Engineer: The target is a DUF3168 domain-containing protein from Hyphomicrobiales.

Target sequence: MSSATAFNTIEQYLKAQWTATPLVFENEPHDLPDQPAHWVFVEVFGDTFEQASIGADGRDANLWRETGQIYINVMTERDIGTGQARAYAEQLASLFRGLDIGTLTFGRSSIGAGEPGIGDGNYWRMTVTIDWERDQ

Starting minibinder sequence: SFKRELLELLEEFVQAIKEGDDDEARRVLKKMRRLVERELDETPEEDKKERRKLNRLINYIIGFYVNIKDKEKVEKIVKKFLEVLMQ

Co-folded model of the target and the binder:
């Protein structure tokens, strides 16, 4: 589970920047509109919480680094081809490229090749993965 | 094993839903998502049947998040999840 600070920062940033589709976070029990054409589901993971080292003198004892990932799940209609999902995924990844917000920094991103949404059969899903870290 | 680990997590999720512990249910869903993603990363690109199965499981995990307050819908999704997992 990510820290509340990291989650809230990412949530506020994405909600401010992304208006092209409905945007739903993992902690939101909000009703998704019944079968929206396109939507984005976001999961934020905290992976490690480590003491960062800057040398041999021991002065790094109070520097802590939290790391994790964001999964941004782009859902689009199955019968319109994959171009819209790819465009949304590229736009979402670009929102984080080179970004720093306070102590939160974003690193490598990747865009999955896309997979058929076979469950209920309604969506094509492309997942954007974005690495993040936060020093404190 | 992947299947056994995921079944154990699903049982934990169902228990959290029965107890009305939404925070615990979400914590279990995060573990389930990471387990399936790890399995997907380890599955060869040419194994399209297995990759499709894993992606269906991910879609149902997202379905659990969206419907977490609706026990009846959650139970229906659990049945579908199990059917896919046991293929």
């Amino acid at each position: 589970m990510s820290s509340a600070t990291a989650f809230n920062t990412i949530e506020q940033y994405l909600k401010a920047q992304w208006t092209a589709t409905p945007l739903v976070f993992e902690n939101e029990p909000h009703d998704l509109p019944d079968q929206p054409a396109h939507w984005v589901f976001v999961e934020v993971f905290g992976d490690t919480f480590e003491q960062a080292s800057i040398g041999a003198d021991g002065r790094d004892a109070n520097l802590w680094r939290e790391t994790g990932q964001i999964y941004i799940n782009v859902m689009t209609e199955r019968d319109i081809g994959t171009g819209q999902a790819r465009a949304y995924a590229e736009q979402l990844a670009s929102l984080f490229r080179g970004l720093d917000i306070g102590t939160l920094t974003f690193g490598r991103s990747s865009i999955g090749a896309g997979e058929p949404g076979i469950g209920d059969g309604n969506y094509w899903r492309m997942t954007v993965t974005i690495d993040w870290e936060r020093d404190q | 094993s992947f299947k056994r680990e995921l079944l154990e997590l699903l049982e934990e999720f169902v228990q959290a839903i029965k107890e009305g512990d939404d925070d615990e249910a979400r914590r279990v869903l995060k573990k389930m998502r990471r387990l399936v993603e790890r399995e997907l990363d380890e599955t060869p690109e040419e194994d399209k049947k297995e990759r499709r199965k894993l992606n269906r499981l991910i879609n149902y995990i997202i379905g659990f998040y969206v419907n977490i307050k609706d026990k009846e819908k959650v139970e229906k999704i659990v049945k579908k999840f199990l059917e896919v997992l046991m293929q």

Analyst: Every structure and binding outcome here is a computed prediction, not a measurement.

Engineer: What does R56Q+K80E do to the binder?

Analyst: It is predicted to be neutral, so the starting design remains the baseline. On helix 3, R56 has no consistent partner, while Q56 rests against target I118. On helix 4, K80E removes a salt bridge to target D120. A gain and a loss may cancel, or both may matter little.

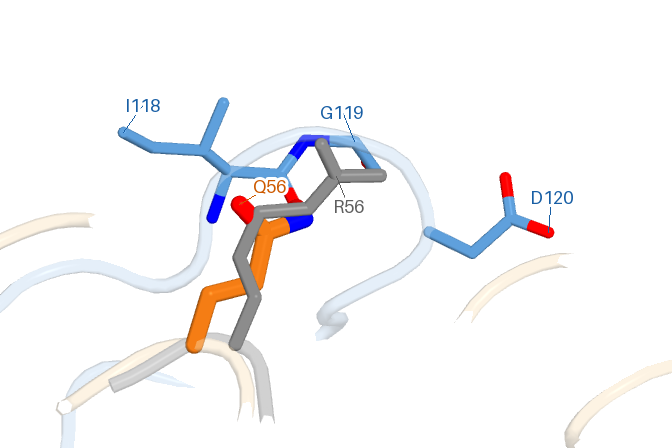
R56Q near target I118, G119 and D120, with the old side chain gray, the new one orange and target residues blue. The close-ups each come from a single predicted structure, whose polar contacts are dashed; the text counts only contacts that most of the models share.

Engineer: How about R56V+I62Y?

Analyst: That variant ranks far lower and cannot be placed reliably on the target. In the baseline, binder I62 on helix 3 nestles against target strand residues F41, N73 and M75. Tyrosine may be too bulky there, though its effect cannot be separated from that of R56V.

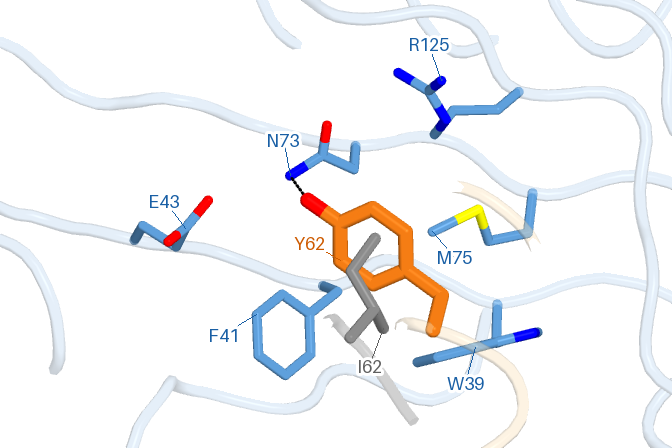
I62Y with target W39, F41, N73 and M75.

Engineer: And R56Q+G63A?

Analyst: This pair is predicted to boost binding and becomes the baseline. Binder position 56 has no lasting contact before or after, while A63 grazes target I118 and G119, which glycine did not. Alanine favors a helix more than glycine does and may steady helix 3, but neither edit appears alone, so the credit stays with the pair.

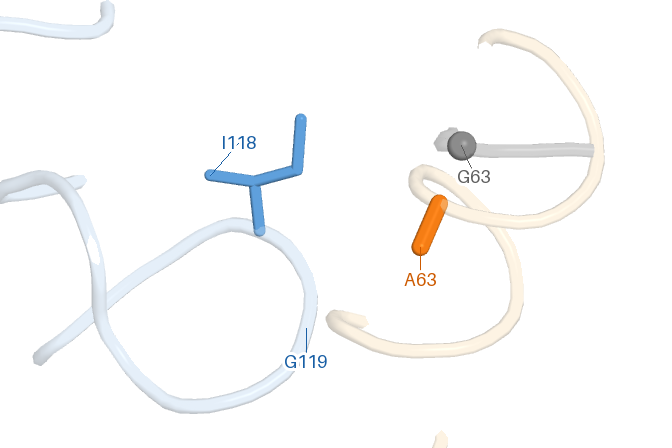
G63A beside target I118 and G119.

Engineer: With those two in place, what does Y60T do?

Analyst: It is inferior by the score and is dropped. Binder Y60 reaches from helix 3 to a target loop, lying against G119 and hydrogen bonding to D120. Threonine keeps neither contact, probably because it is too short. Elsewhere, binder N55 gains a backbone hydrogen bond to target R125, while binder R26 loses its bond to the backbone of target E26.

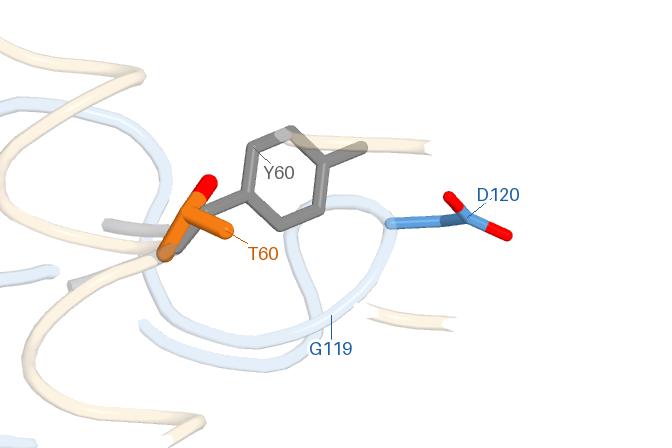
Y60T with target G119 and D120.

Engineer: What happens with R34Y, on helix 2?

Analyst: Predicted binding diminishes sharply. Binder R34 forms a salt bridge with target D47, hydrogen bonds to Y71, and lies along F45 and Y71. Tyrosine retains only the F45 contact, and binder R26 again loses its hydrogen bond. Although this target patch is aromatic, it seems to suit arginine's flexible stem and charged tip better than another ring.

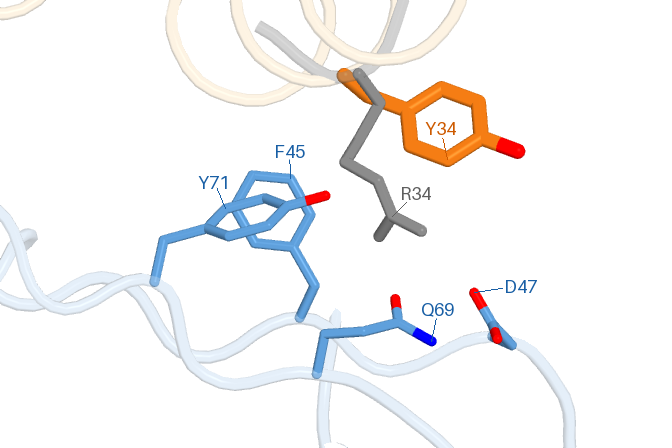
R34Y among target F45, D47, Q69 and Y71.

Engineer: How does Y65F compare?

Analyst: It ranks about level, and the baseline keeps Y65. Either ring on helix 3 sits against target E26 and F41, suggesting that the hydroxyl contributes little. Binder Q56 also picks up a contact with target I118, without an evident benefit.

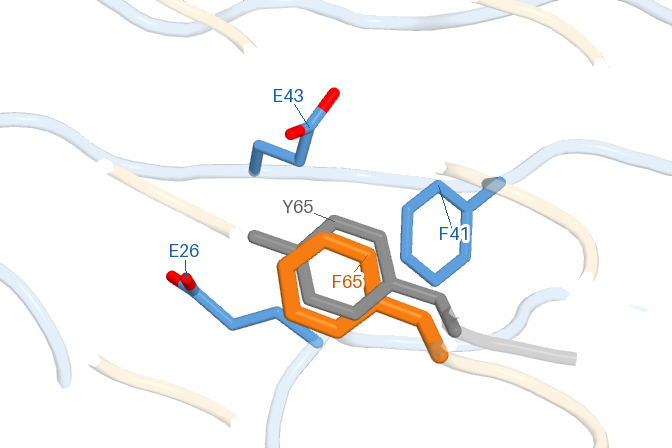
Y65F next to target E26, F41 and E43.

Engineer: What about Y60K+V66I?

Analyst: The pair is predicted to be strongly deleterious, with no dependable bound arrangement. In the baseline, binder Y60 engages target G119 and D120, and V66, also on helix 3, touches target W39 and I118. Lysine may be a poor substitute for the ring despite the nearby acid, or isoleucine may crowd its neighbors. Either edit could be responsible.

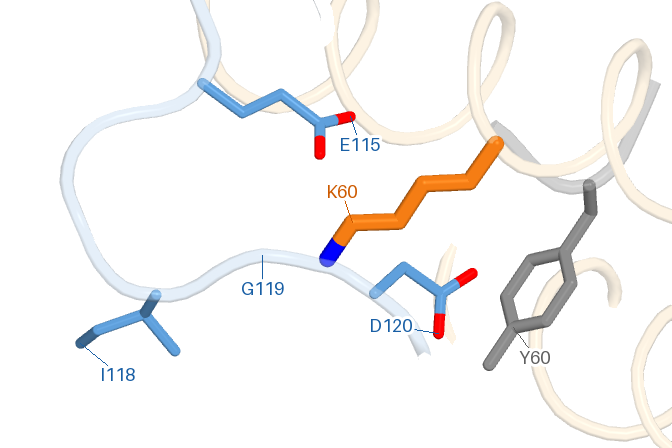
Y60K with target E115, I118, G119 and D120.

Engineer: Where does N55H+I62F land?

Analyst: It ranks far below the baseline, and its position on the target is uncertain. Binder N55, on helix 3, normally touches target E115 and hydrogen bonds to R125, which histidine may not reproduce. As with I62Y, a ring at 62 may overfill the space by target F41 and M75, but again a second edit clouds that reading.

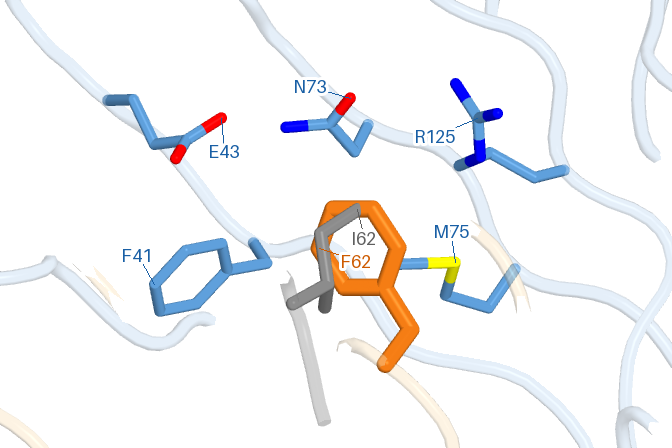
I62F amid target F41, N73, M75 and R125.

Engineer: What is the call on R33L?

Analyst: It is greatly inferior by the score, and no trustworthy complex emerges. From helix 2, binder R33 lies across target E43, F45 and Y71, forming a salt bridge with E43 and a hydrogen bond with N73. Leucine removes a possible repulsion from target R125 but can make neither polar interaction, and those appear to matter more.

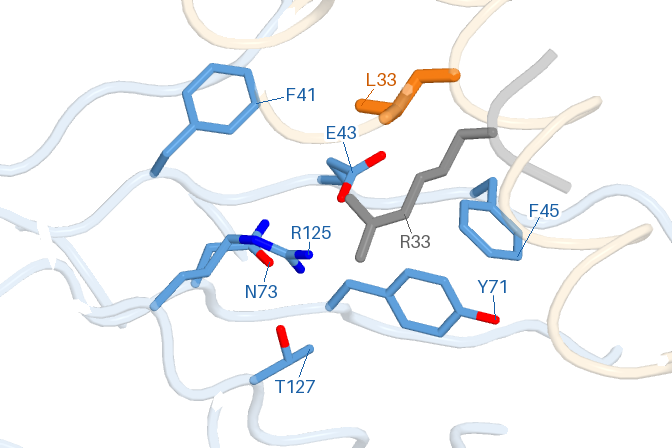
R33L with target E43, F45, Y71, N73 and R125.

Engineer: And N55Q+I58T, both on helix 3?

Analyst: That variant ranks lower, which the contacts do not readily explain. Binder Q55 keeps the contact with target E115 and the hydrogen bond to R125, and adds a backbone bond to R125. Binder T58 touches that arginine just as I58 does. Threonine's smaller nonpolar surface or glutamine's extra flexibility might carry a cost.

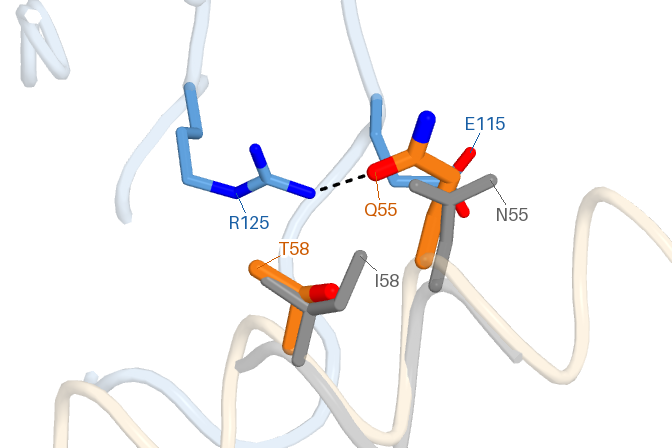
N55Q+I58T beside target E115 and R125.

Engineer: How does R26E+Y60F fare?

Analyst: It is predicted to diminish binding substantially. On helix 2, binder position 26 trades a hydrogen bond to the backbone of target E26 for one to target H30. Binder F60 leans on target I118 in place of G119 and lacks the hydroxyl to bond with D120. Binder N55 gains a backbone bond to target R125. The cost could come from the missing hydroxyl or from placing an acid near target E26 and E28.

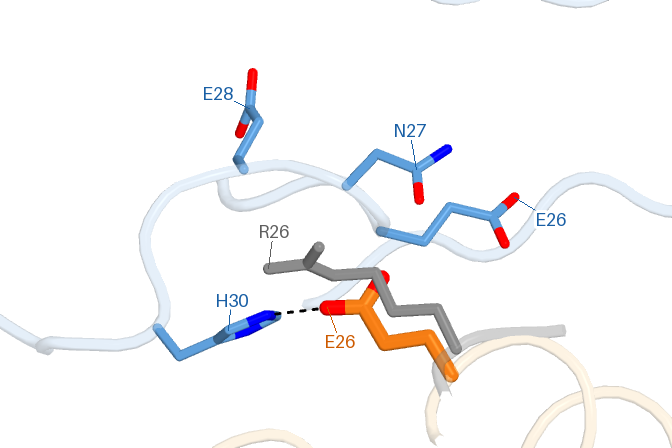
Binder R26E with target E26, N27, E28 and H30.

Engineer: What does Y65R do?

Analyst: It ranks much lower. Arginine still touches target F41 and hydrogen bonds to the backbone of target E26, but the binder shifts. On helix 2, R26 loses its hydrogen bond, R33 leaves target F45, and R34 no longer lies against target Y71. Since phenylalanine is tolerated at 65, an aromatic ring there probably helps seat the whole binder.

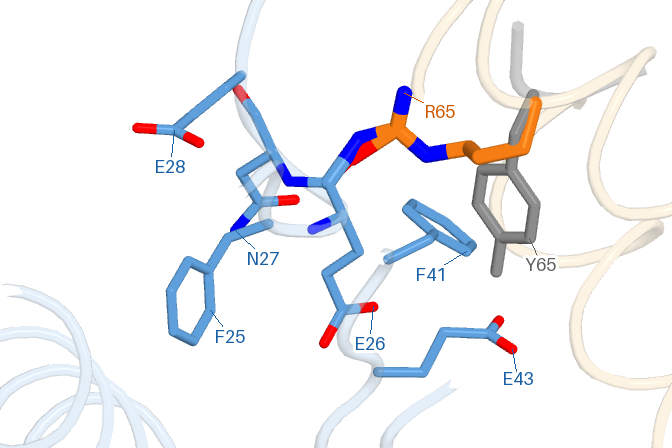
Y65R near target E26, N27, F41 and E43.

Engineer: What about I62V?

Analyst: The prediction is strongly deleterious. Binder I62 contacts target F41, N73 and M75, whereas valine, one carbon smaller, reaches only M75. Packing is also lost between binder R34 and target Y71, and between binder N59 and target G117. This edit stands alone, so it isolates position 62 and suggests that filling this largely hydrophobic spot supports contacts on both helices.

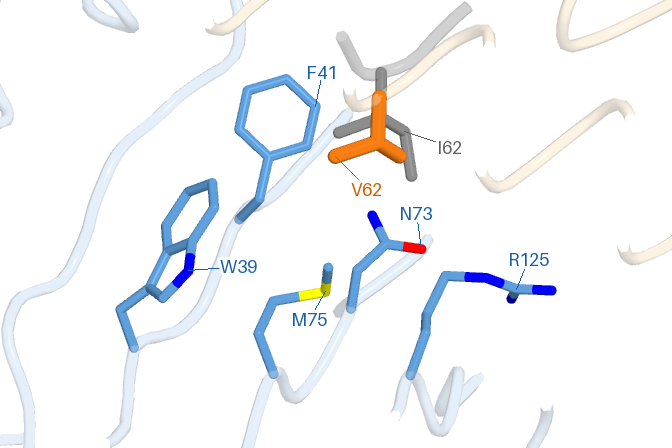
I62V with target W39, F41, N73 and M75.

Engineer: How does K80E do as a single edit?

Analyst: It is superior by the score and joins R56Q+G63A in the baseline. The salt bridge to target D120 goes, but binder E80 settles against D120 and hydrogen bonds to its backbone, despite their like charges. Binder N59 gives up a bond to the backbone of target P116, gains bonds to the backbones of G121 and Y123, and rests against G121. A better fit to this loop may outweigh the repulsion. The earlier neutral variant containing K80E lacked G63A, so the benefit may depend on that alanine.

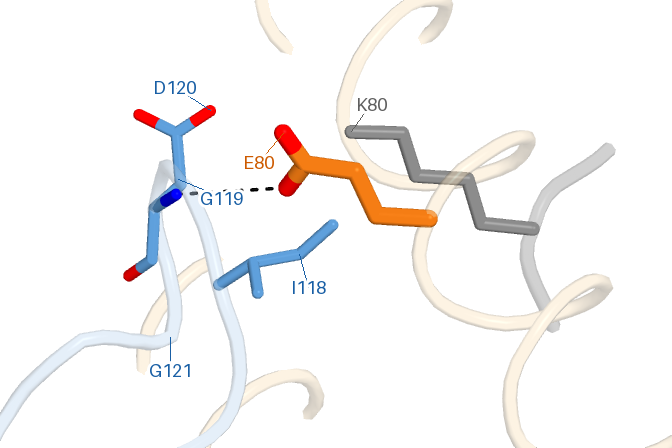
K80E alongside target I118, G119, D120 and G121.

Engineer: From there, what does E12Q+K76E give?

Analyst: It ranks far lower and is not kept. Binder position 12, on helix 1, has no regular target contact either way. On helix 4, K76E removes a salt bridge to target D120. Binder E80 and N59 also lose their bonds to the backbones of target D120 and Y123, respectively, and binder Y60 leaves target G121. K76 may balance the neighboring acids, though a contribution from E12Q cannot be excluded.

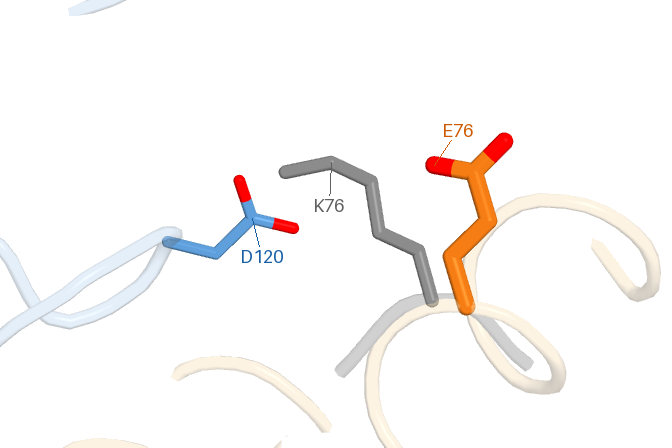
K76E with target D120.

Engineer: And E37D?

Analyst: It is predicted to be highly deleterious, with no reliable placement on the target, so the baseline stands. Binder E37, on helix 2, rests against target Y71. Aspartate keeps the charge but is shorter and less favorable in a helix, so lost reach or helix stability may be the cause.

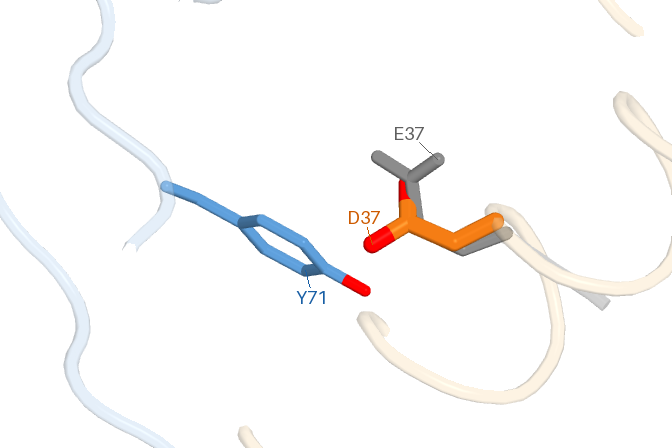
E37D near target Y71, with the variant laid onto the earlier design's pose.

Engineer: Which design is best overall?

Analyst: The one carrying R56Q+G63A+K80E. It ranks far higher than the start, and its interface is predicted with confidence.

Final sequence: SFKRELLELLEEFVQAIKEGDDDEARRVLKKMRRLVERELDETPEEDKKERRKLNQLINYIIAFYVNIKDKEKVEKIVKEFLEVLMQ

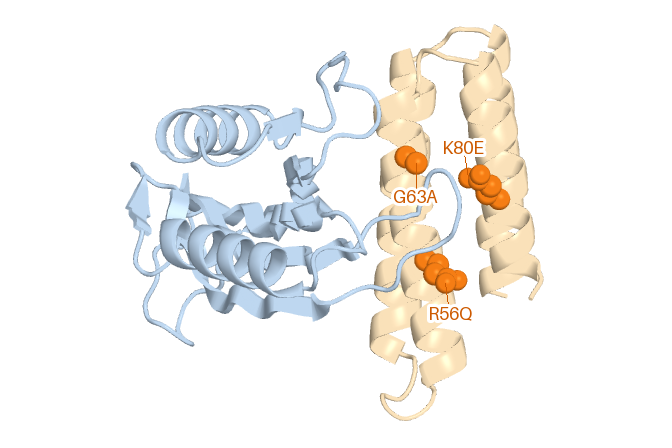
The whole final complex, with the target pale blue, the binder pale orange and side chains that differ from the start as orange spheres.

Engineer: What does this target want from a binder?

Analyst: The predictions favor long, charged side chains on helix 2. Binder R33 and R34 pair with target E43 and D47 while covering F45 and Y71, and binder E37 also reaches Y71. On helix 3, they favor isoleucine at 62 against target F41 and M75, tyrosine or phenylalanine at 65, and tyrosine over threonine at 60.

Around the target loop from E115 to G121, the preferred binder combines Q56, A63 and E80, with N59 hydrogen bonding to the target backbone and K73 and K76 forming salt bridges to target D120.

The predictions argue against shortening binder positions 37, 60 or 62, replacing arginine with leucine at 33 or tyrosine at 34, and putting arginine at 65. Rings at 62 and acids at 26 or 76 also look unfavorable, though that evidence comes only from paired edits.